A nanobody against a DUF3127 domain, mutation by mutation

The target is a DUF3127 domain-containing protein from unclassified Candidatus Gastranaerophilales, and the sequence here may be just one domain of it.

Target sequence: MAQTVAATPLSIVDSPKTYLNKTVIMKAKFDKFSTLGLDYKPAFKSSDDYISFLIKRDDTTHDIPLSEMKLFLKRDLAEKFIDLKTDDEIEIKGKVFSDALGDAWIDVSELKIIKKAPETKKN

The site spans a strand and loop from Asp31 to Tyr40, nearby residues including Ser47, Ile51, Leu54 and Pro65, and a mostly helical stretch from Arg75 to Ile82. The binder is a 116-residue nanobody. Both chains are numbered sequentially, without an antibody numbering scheme.

Starting nanobody: EVQLVESGGGLVQAGGSLRLSCAASGSVSKLFIMGWYRQAPGKQRVVVASIAGDGYTEYSNSVKGRFTISRDNAKNTVYLQMNSLKPEDTAVYYCWLMLSIRTDYWGQGTQVTVSS

Predicted structure:
């Protein structure tokens, strides 16, 4: 059985080849569900079966997603997390299956909510 | 309960432009993600562009820099401005709305044909 490597999102995107074909576990702030990277043939995950999500960068004061990391969840698994909100703290476990475009492409197998973000007023 | 109606397809020369529109009607709350898919003959339907409720956009690599997605929340309408069209952009384009992770709605499709 492959061992899980604990890592930070920034270390993975800085050197995706180092983690290629390894299972990683990391903590991050959830941003939003997205179509990022879906249906891209060189690192294919079908949008019929998957949805992607974004996490926030933590190396800048701007509220920008970490787009160098393509994170994919099967839609059946993602349904369990429909209540995820921006800034919720999550733990992500997944396999880095490609370094296409010099990015980290991760097939997420487990997701845990560590801490819910404080409620933010909406207009 | 939600209906999506596309318009704006047609025949255009390579290098030309088209603007697709999609109006959503029915029981629509704040939208999670809307966008466009396309299906070329004999190919799987693939995502082209999407726009989230907060205005965040994503594009497939094949259309980045040429296509622009936008939305008018007051009209529940999404637009796809397609510039610098190529023959490989020829496909049926489908409007798509993901209301929740388990609920997708699809339009009937509009043909875009780009001649060389």
């Amino acid at each position: 059985m492959a061992q899980t490597v604990a890592a930070t999102p920034l270390s993975i995107v800085d050197s995706p080849k180092t983690y290629l074909n390894k299972t990683v576990i990391m903590k991050a702030k959830f941003d939003k569900f997205s179509t990022l990277g879906l249906d891209y043939k060189p690192a294919f995950k079908s949008s019929d079966d998957y949805i992607s999500f974004l996490i926030k960068r933590d190396d800048t004061t701007h509220d920008i997603p970490l787009s160098e990391m393509k994170l994919f969840l099967k839609r059946d698994l993602a349904e369990k997390f429909i209540d995820l909100k921006t800034d919720d703290e999550i733990e992500i476990k997944g396999k880095v299956f490609s370094d296409a475009l010099g990015d980290a492409w991760i097939d997420v197998s487990e997701l845990k909510i560590i801490k819910k973000a404080p409620e933010t007023k909406k207009n | 309960e939600v209906q999506l109606v596309e318009s704006g397809g047609g025949l255009v020369q390579a290098g030309g432009s088209l603007r697709l529109s999609c109006a959503a009607s029915g029981s629509v709350s704040k939208l999670f993600i809307m966008g466009w898919y396309r299906q070329a003959p004999g190919k799987q339907r693939v995502v082209v562009a999407s726009i989230a409720g907060d205005g965040y956009t994503e594009y497939s690599n094949s259309v980045k820099g040429r296509f622009t997605i936008s939305r008018d929340n007051a009209k529940n309408t999404v637009y796809l401005q397609m510039n610098s069209l190529k023959p490989e952009d020829t496909a049926v384009y489908y409007c798509w709305l993901m209301l929740s992770i388990r609920t997708d709605y699809w339009g009937q499709g509009t043909q875009v044909t780009v001649s060389s």

At the outset, the nanobody's framework meets target residues Thr35, Leu38, Asp39 and Ser47. Its second binding loop, CDR2, lies along the Lys32 to Leu36 stretch, while CDR3 reaches the helix. Every structure and outcome here is computed rather than measured. Each step mutates the template, meaning the best nanobody so far.

Benchmarked against the starting template, p.Ile33Ser in CDR1 ranks far lower for predicted binding. The isoleucine only grazes the target's Phe33 and Ser34, yet with serine the complex has no reliable placement. A bulky hydrophobic group may be needed here to support the binding surface.

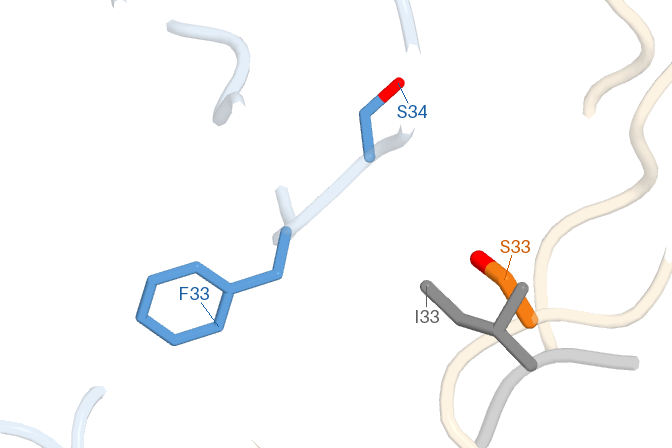
p.Ile33Ser beside target Phe33 and Ser34, with the old side chain gray, the new one orange and target residues blue. Here and below, any dashes link polar atoms that lie close in one sampled model; some don't hold up in repeat predictions, and the text doesn't count them.

Next come p.Val28Ile and p.Phe32Leu, both in CDR1. Predicted binding is enhanced, and this becomes the template. Position 28 stays clear of the target, while Leu32 brushes target Phe33, where the phenylalanine made no steady contact. Binder Ile33 also settles against target Ser34. The loop may fit a little better, though neither mutation can be credited alone.

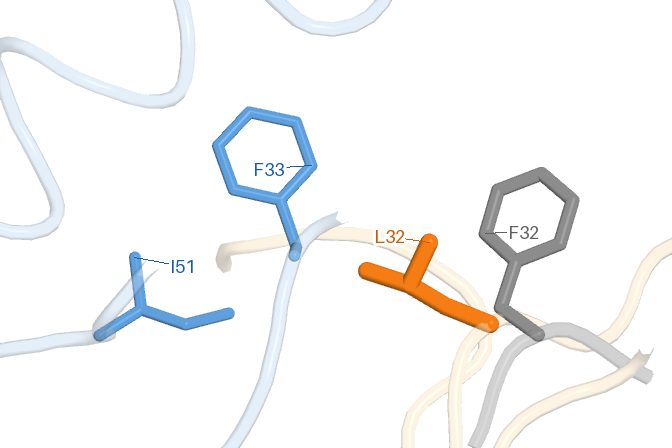
p.Phe32Leu with target Phe33 and Ile51.

With p.Ser50Leu and p.Ala52Tyr in CDR2, the binder is expected to bind far less tightly. Ser50 hydrogen-bonds to and rests against target Thr35, and Ala52 just reaches target Lys32. The variant finds no convincing pose. Leucine cannot make that hydrogen bond, and either larger side chain could crowd the strand.

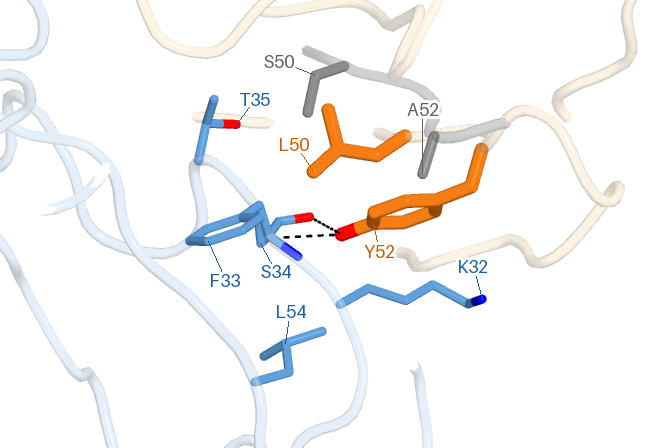
p.Ser50Leu and p.Ala52Tyr with target Lys32 to Thr35 and Leu54.

The CDR2 mutation p.Gly53Ser likely leaves complex formation about unchanged. Neither residue holds a contact with the target, so a small side chain seems tolerated here. The template keeps its glycine.

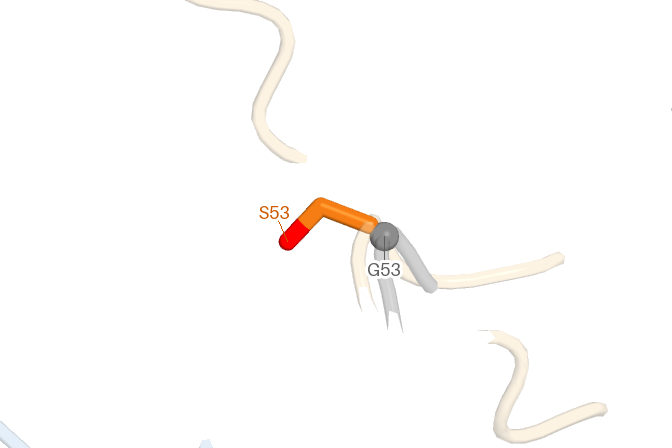
p.Gly53Ser, with no target residue close enough to draw.

Set against the template, p.Ser100Tyr with p.Arg102Pro in CDR3 ranks far lower for predicted binding. Ser100 skims target Ile82, while Arg102 leans on target Glu79 and forms a salt bridge with Asp76. The variant cannot be placed with confidence. Proline removes the charge and restricts the backbone, though tyrosine's bulk could also be responsible.

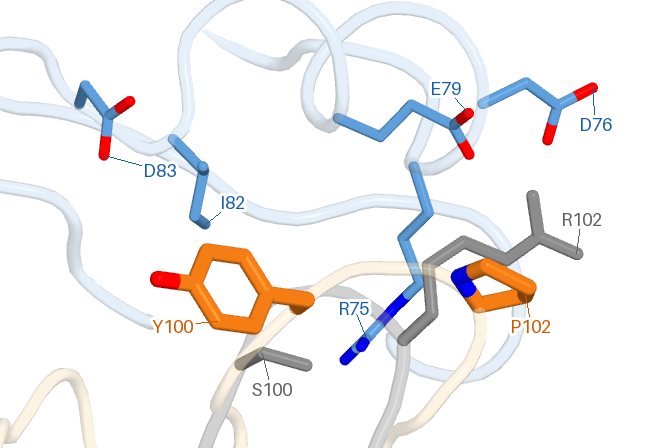
p.Ser100Tyr and p.Arg102Pro near target Asp76, Glu79 and Ile82.

The following step pairs p.Ser50Arg in CDR2 with p.Met98Ser in CDR3. Modelled binding is greatly diminished. No dependable pose replaces the Ser50 hydrogen bond to target Thr35 or the packing of Met98 on target Ile51. Arginine may be too long for its slot, and serine too short and polar to cover an isoleucine.

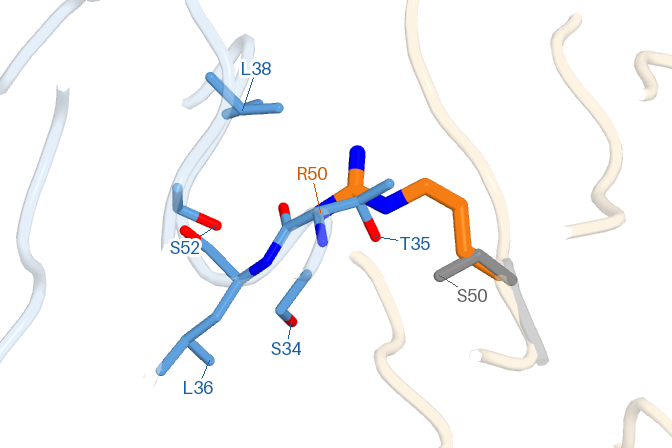
p.Ser50Arg laid onto the template's pose, near target Ser34, Thr35 and Leu36.

With p.Ile101Lys in CDR3, binding is expected to be much weaker. Ile101 nestles among target Phe33, Ile51, Arg75, Ala78, Glu79 and Ile82, and its backbone hydrogen-bonds to Arg75. The lysine variant has no well-defined binding mode, plausibly because burying a charge in this largely hydrophobic pocket is costly.

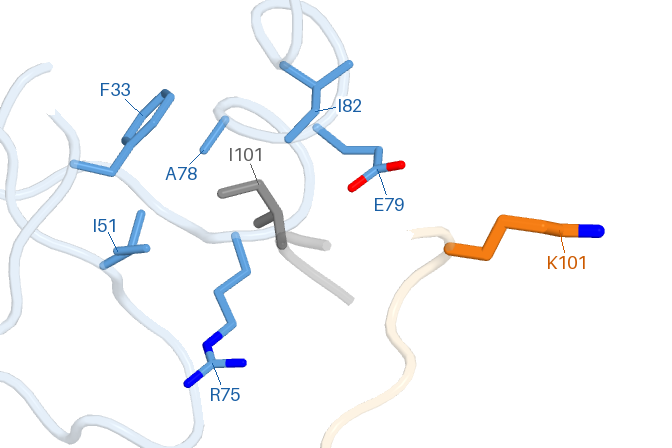
p.Ile101Lys laid onto the template's pose, among target Phe33, Ile51, Ala78 and Ile82.

In CDR2, p.Asp54Tyr likely disfavors complex formation strongly. The aspartate sits against target Lys32 and forms a salt bridge with it, whereas tyrosine makes no lasting contact. The charge pair seems worth more than a larger side chain.

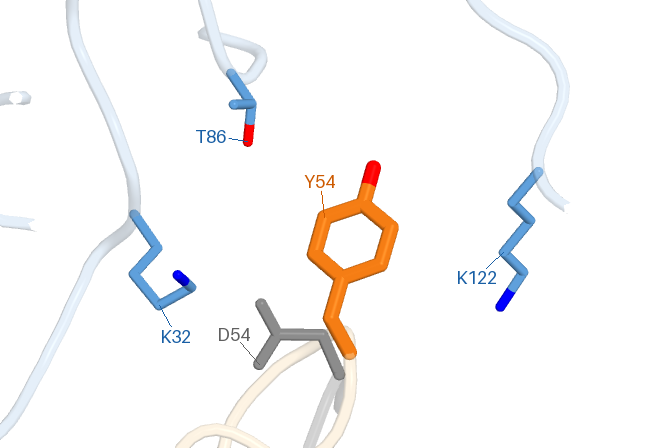
p.Asp54Tyr with target Lys32, Thr86 and Lys122.

Compared with the template, p.Glu58His in CDR2 ranks lower for predicted binding. Glutamate packs on target Leu36. Histidine keeps that contact and adds Thr35, and binder Ser100 closes on target Ile82, but framework Tyr37 loses its hydrogen bond to target Ser47. The ring may nudge the whole nanobody, trading that bond for packing.

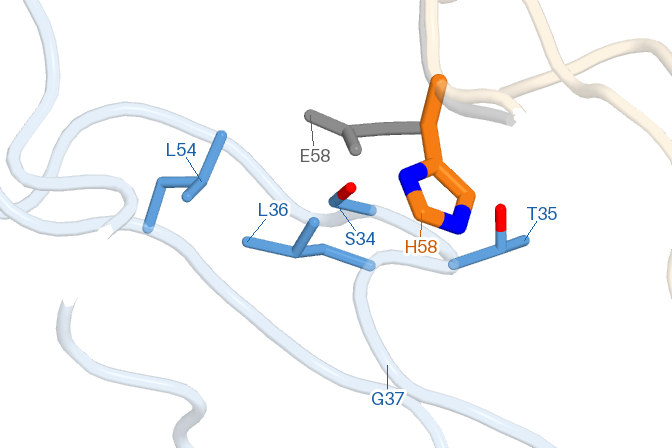
p.Glu58His beside target Thr35 and Leu36.

Here p.Ile33Ala in CDR1 is combined with p.Tyr56Leu in CDR2. Computed binding drops sharply. In the template, Ile33 rests on target Ser34, and Tyr56 lies across target Lys32, Leu54 and Pro65. The variant's placement is uncertain. Both side chains shrink, and either loss could leave a gap.

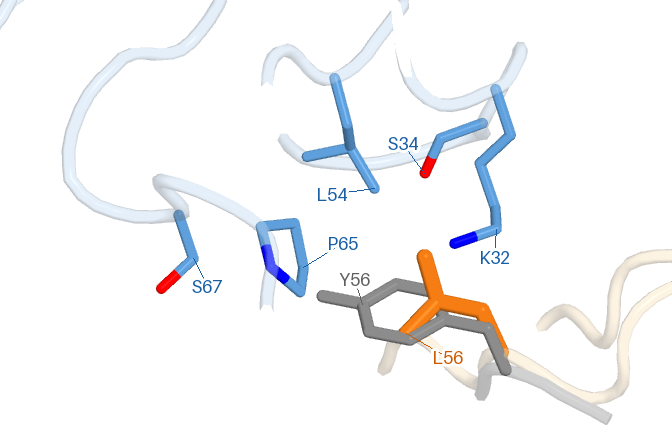
p.Tyr56Leu laid onto the template's pose, near target Lys32, Leu54 and Pro65.

With p.Leu32Val and p.Ser50Arg, the nanobody is expected to bind far less tightly. Leu32's light touch on target Phe33 and Ser50's bond to target Thr35 give way to an unresolved pose. Arginine at 50 is again a suspect, but again it does not come alone.

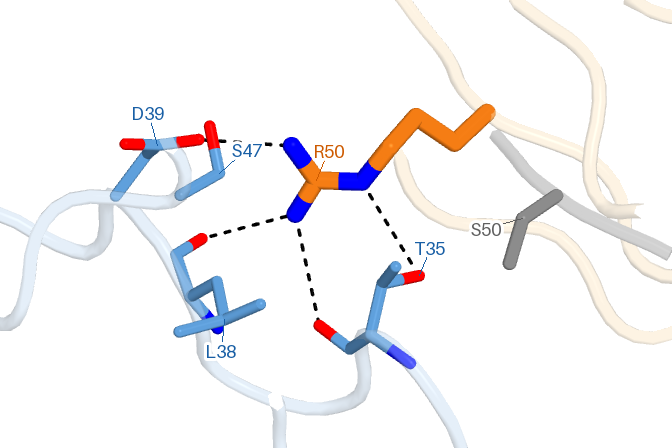
p.Ser50Arg with target Thr35, Leu38, Asp39 and Ser47.

Together, p.Leu32Phe and p.Tyr56His likely work strongly against complex formation. The restored phenylalanine loses touch with target Phe33, and histidine keeps target Lys32 but lets go of Leu54 and Pro65. Binder Ile33 also leaves target Ser34, and framework Asn61 leaves target Tyr40. Even shedding a possible repulsion between binder Lys43 and target Lys41 does not appear to compensate.

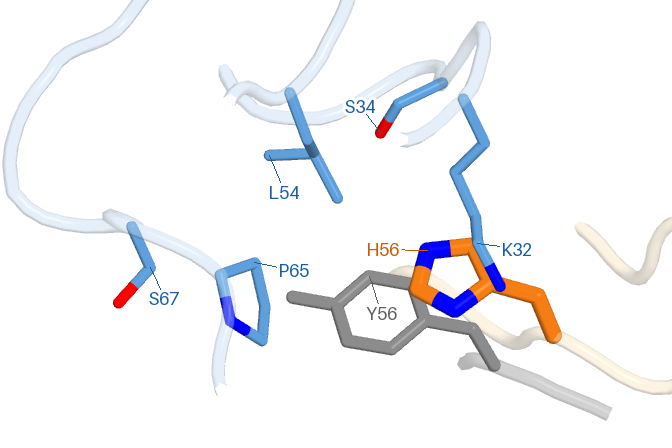
p.Tyr56His with target Lys32, Leu54 and Pro65.

Relative to the template, p.Tyr56Val with p.Arg102Asp ranks far lower for predicted binding. No credible pose emerges. Valine is probably too short to span tyrosine's patch on the target, and aspartate brings negative charge to where arginine met target Asp76 and Glu79. Either could account for the drop.

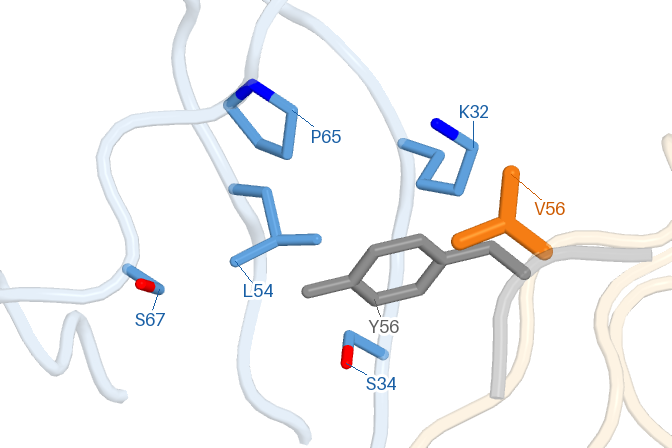
p.Tyr56Val with target Lys32, Leu54 and Pro65.

Back in CDR1, the next mutations are p.Leu31Phe and p.Met34Val. Predicted binding improves, and both enter the template. Neither position contacts the target steadily before or after, so the contacts do not explain the gain. An effect on loop shape is possible.

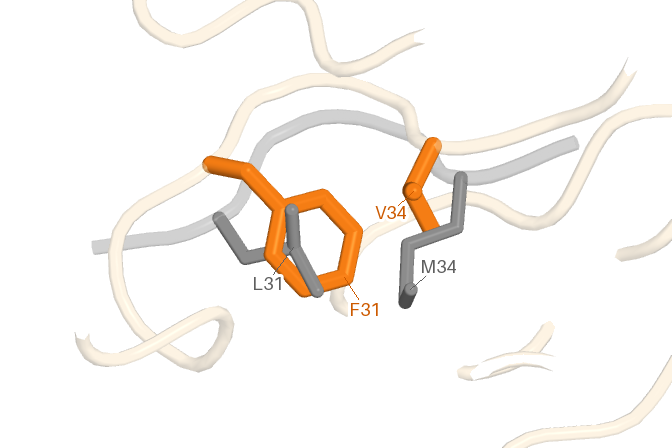
p.Leu31Phe and p.Met34Val, with no target residue close enough to draw.

With p.Ser50Tyr and p.Ala52Gly, much looser binding is expected. The variant has no trustworthy pose. Tyrosine keeps a hydroxyl but holds it far beyond where serine's meets target Thr35, while glycine removes the methyl group near target Lys32 and may loosen CDR2.

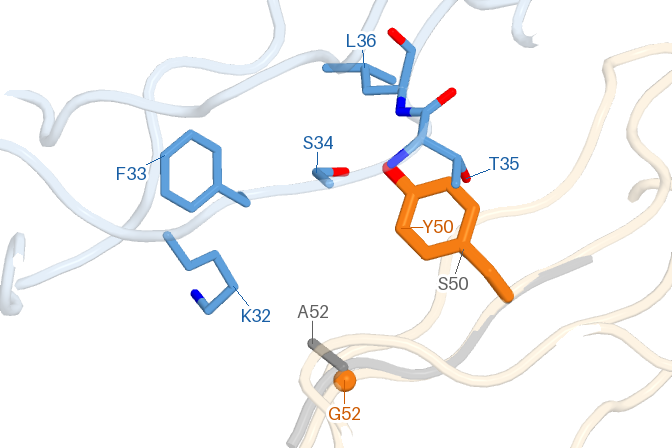
p.Ser50Tyr and p.Ala52Gly laid onto the template's pose, along target Lys32 to Leu36.

On its own, p.Tyr56Asn likely disfavors the complex by a wide margin. Asparagine still touches target Lys32 but misses Leu54 and Pro65, just as histidine does. This isolates position 56 and suggests that covering those hydrophobic residues matters.

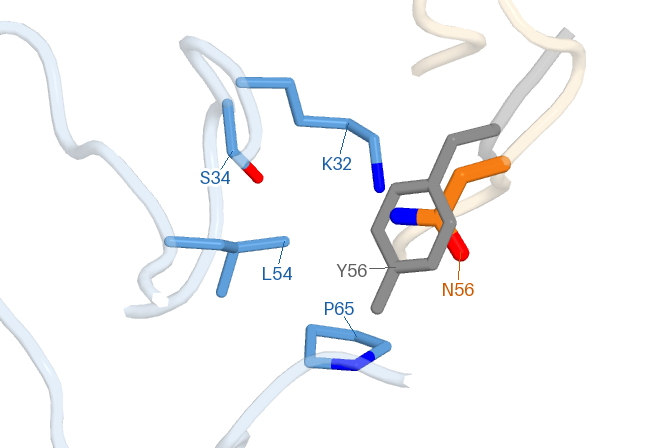
p.Tyr56Asn with target Lys32, Leu54 and Pro65.

Benchmarked against the template, p.Ser50Tyr with p.Tyr56Phe ranks far lower for predicted binding. With no settled pose, neither the bond to target Thr35 nor the packing on Lys32, Leu54 and Pro65 can be confirmed. Phenylalanine preserves the ring, so bulk at 50 is the likelier problem, though the hydroxyl at 56 may matter too.

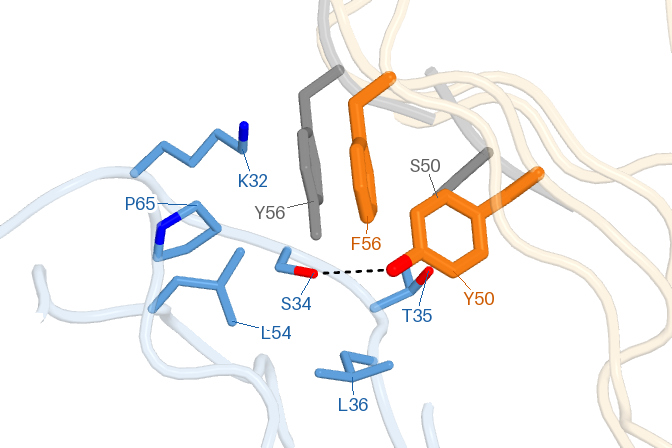
p.Ser50Tyr and p.Tyr56Phe near target Lys32, Thr35, Leu54 and Pro65.

Now p.Glu58Lys is examined. Modelled binding is heavily diminished. Glutamate lies against target Leu36, while the lysine variant cannot be placed reliably. Since histidine also fares worse, the negative charge may help, although no salt bridge to the target shows why.

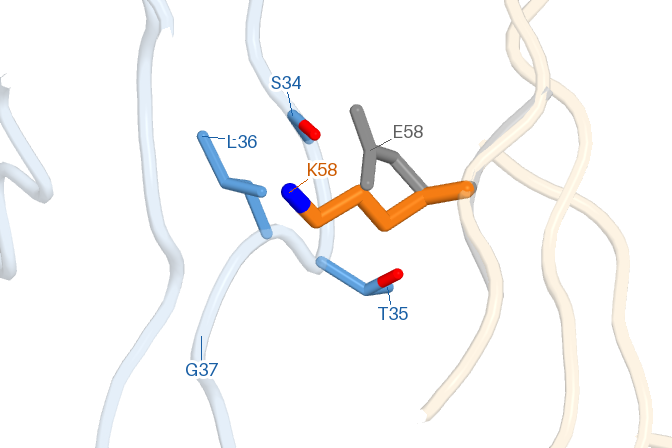
p.Glu58Lys laid onto the template's pose, beside target Thr35 and Leu36.

With p.Leu99Ala in CDR3, the binder is expected to bind more tightly, and the mutation is kept. Neither side chain makes steady contact with the target. Nearby, Ile101 stops packing on target Ile51 and Arg75, and Arg102 loses its salt bridge to target Asp76. These losses do not explain the gain, though the smaller residue may let the loop relax.

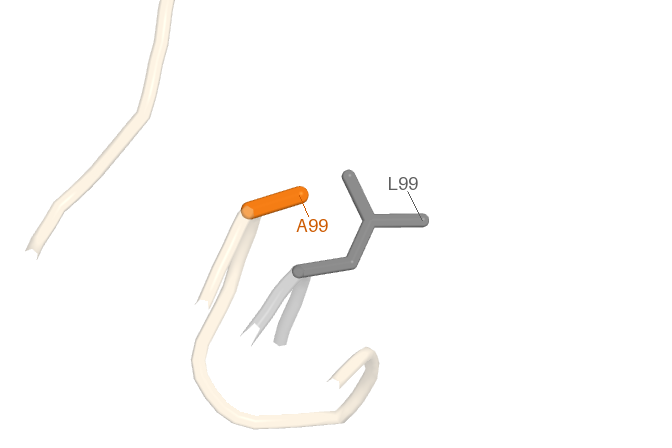
p.Leu99Ala, with no target residue close enough to draw.

This is the best design overall, carrying p.Val28Ile, p.Leu31Phe, p.Phe32Leu, p.Met34Val and p.Leu99Ala. Its predicted binding is far better than the starting nanobody's, and its interface is modelled with confidence.

Final nanobody: EVQLVESGGGLVQAGGSLRLSCAASGSISKFLIVGWYRQAPGKQRVVVASIAGDGYTEYSNSVKGRFTISRDNAKNTVYLQMNSLKPEDTAVYYCWLMASIRTDYWGQGTQVTVSS

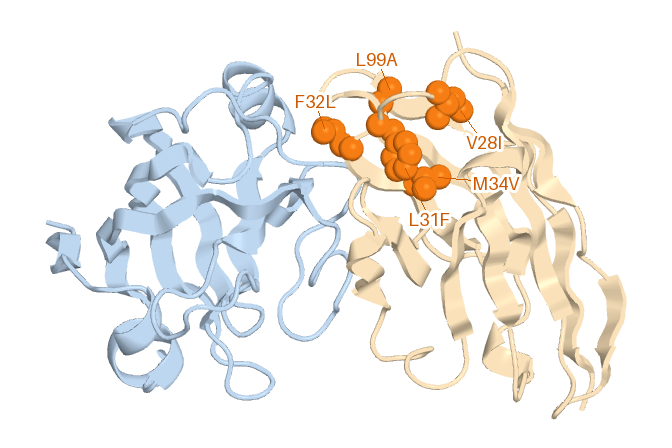
The whole final complex, with the target pale blue, the binder pale orange and side chains that differ from the start as orange spheres.

For this target, the predictions favor hydrophobic packing flanked by matched charges. The clearest preferences, from single mutations, are the binder's Ile101 against target Phe33, Ala78 and Glu79, Tyr56 across target Lys32, Leu54 and Pro65, Ile33 along target Phe33 to Thr35, Asp54 paired with target Lys32, and Glu58 beside target Leu36.

Paired mutations suggest, less firmly, keeping a small hydrogen-bonding Ser50 at target Thr35, hydrophobic Met98 on target Ile51, and positive Arg102, which ends up bridging to target Glu79. The binder's Tyr37, Val46, Val47, Asn61, Trp96 and Asp104 complete the interface but are untested.

The predictions argue against bulk at binder position 50, small side chains at 33 and 56, lysine at 58 or 101, and losing the acid at 54. The predicted gains all come from hydrophobic swaps in CDR1 and CDR3 at positions with little or no direct contact, which favors preserving the contacting residues and tuning the loops around them.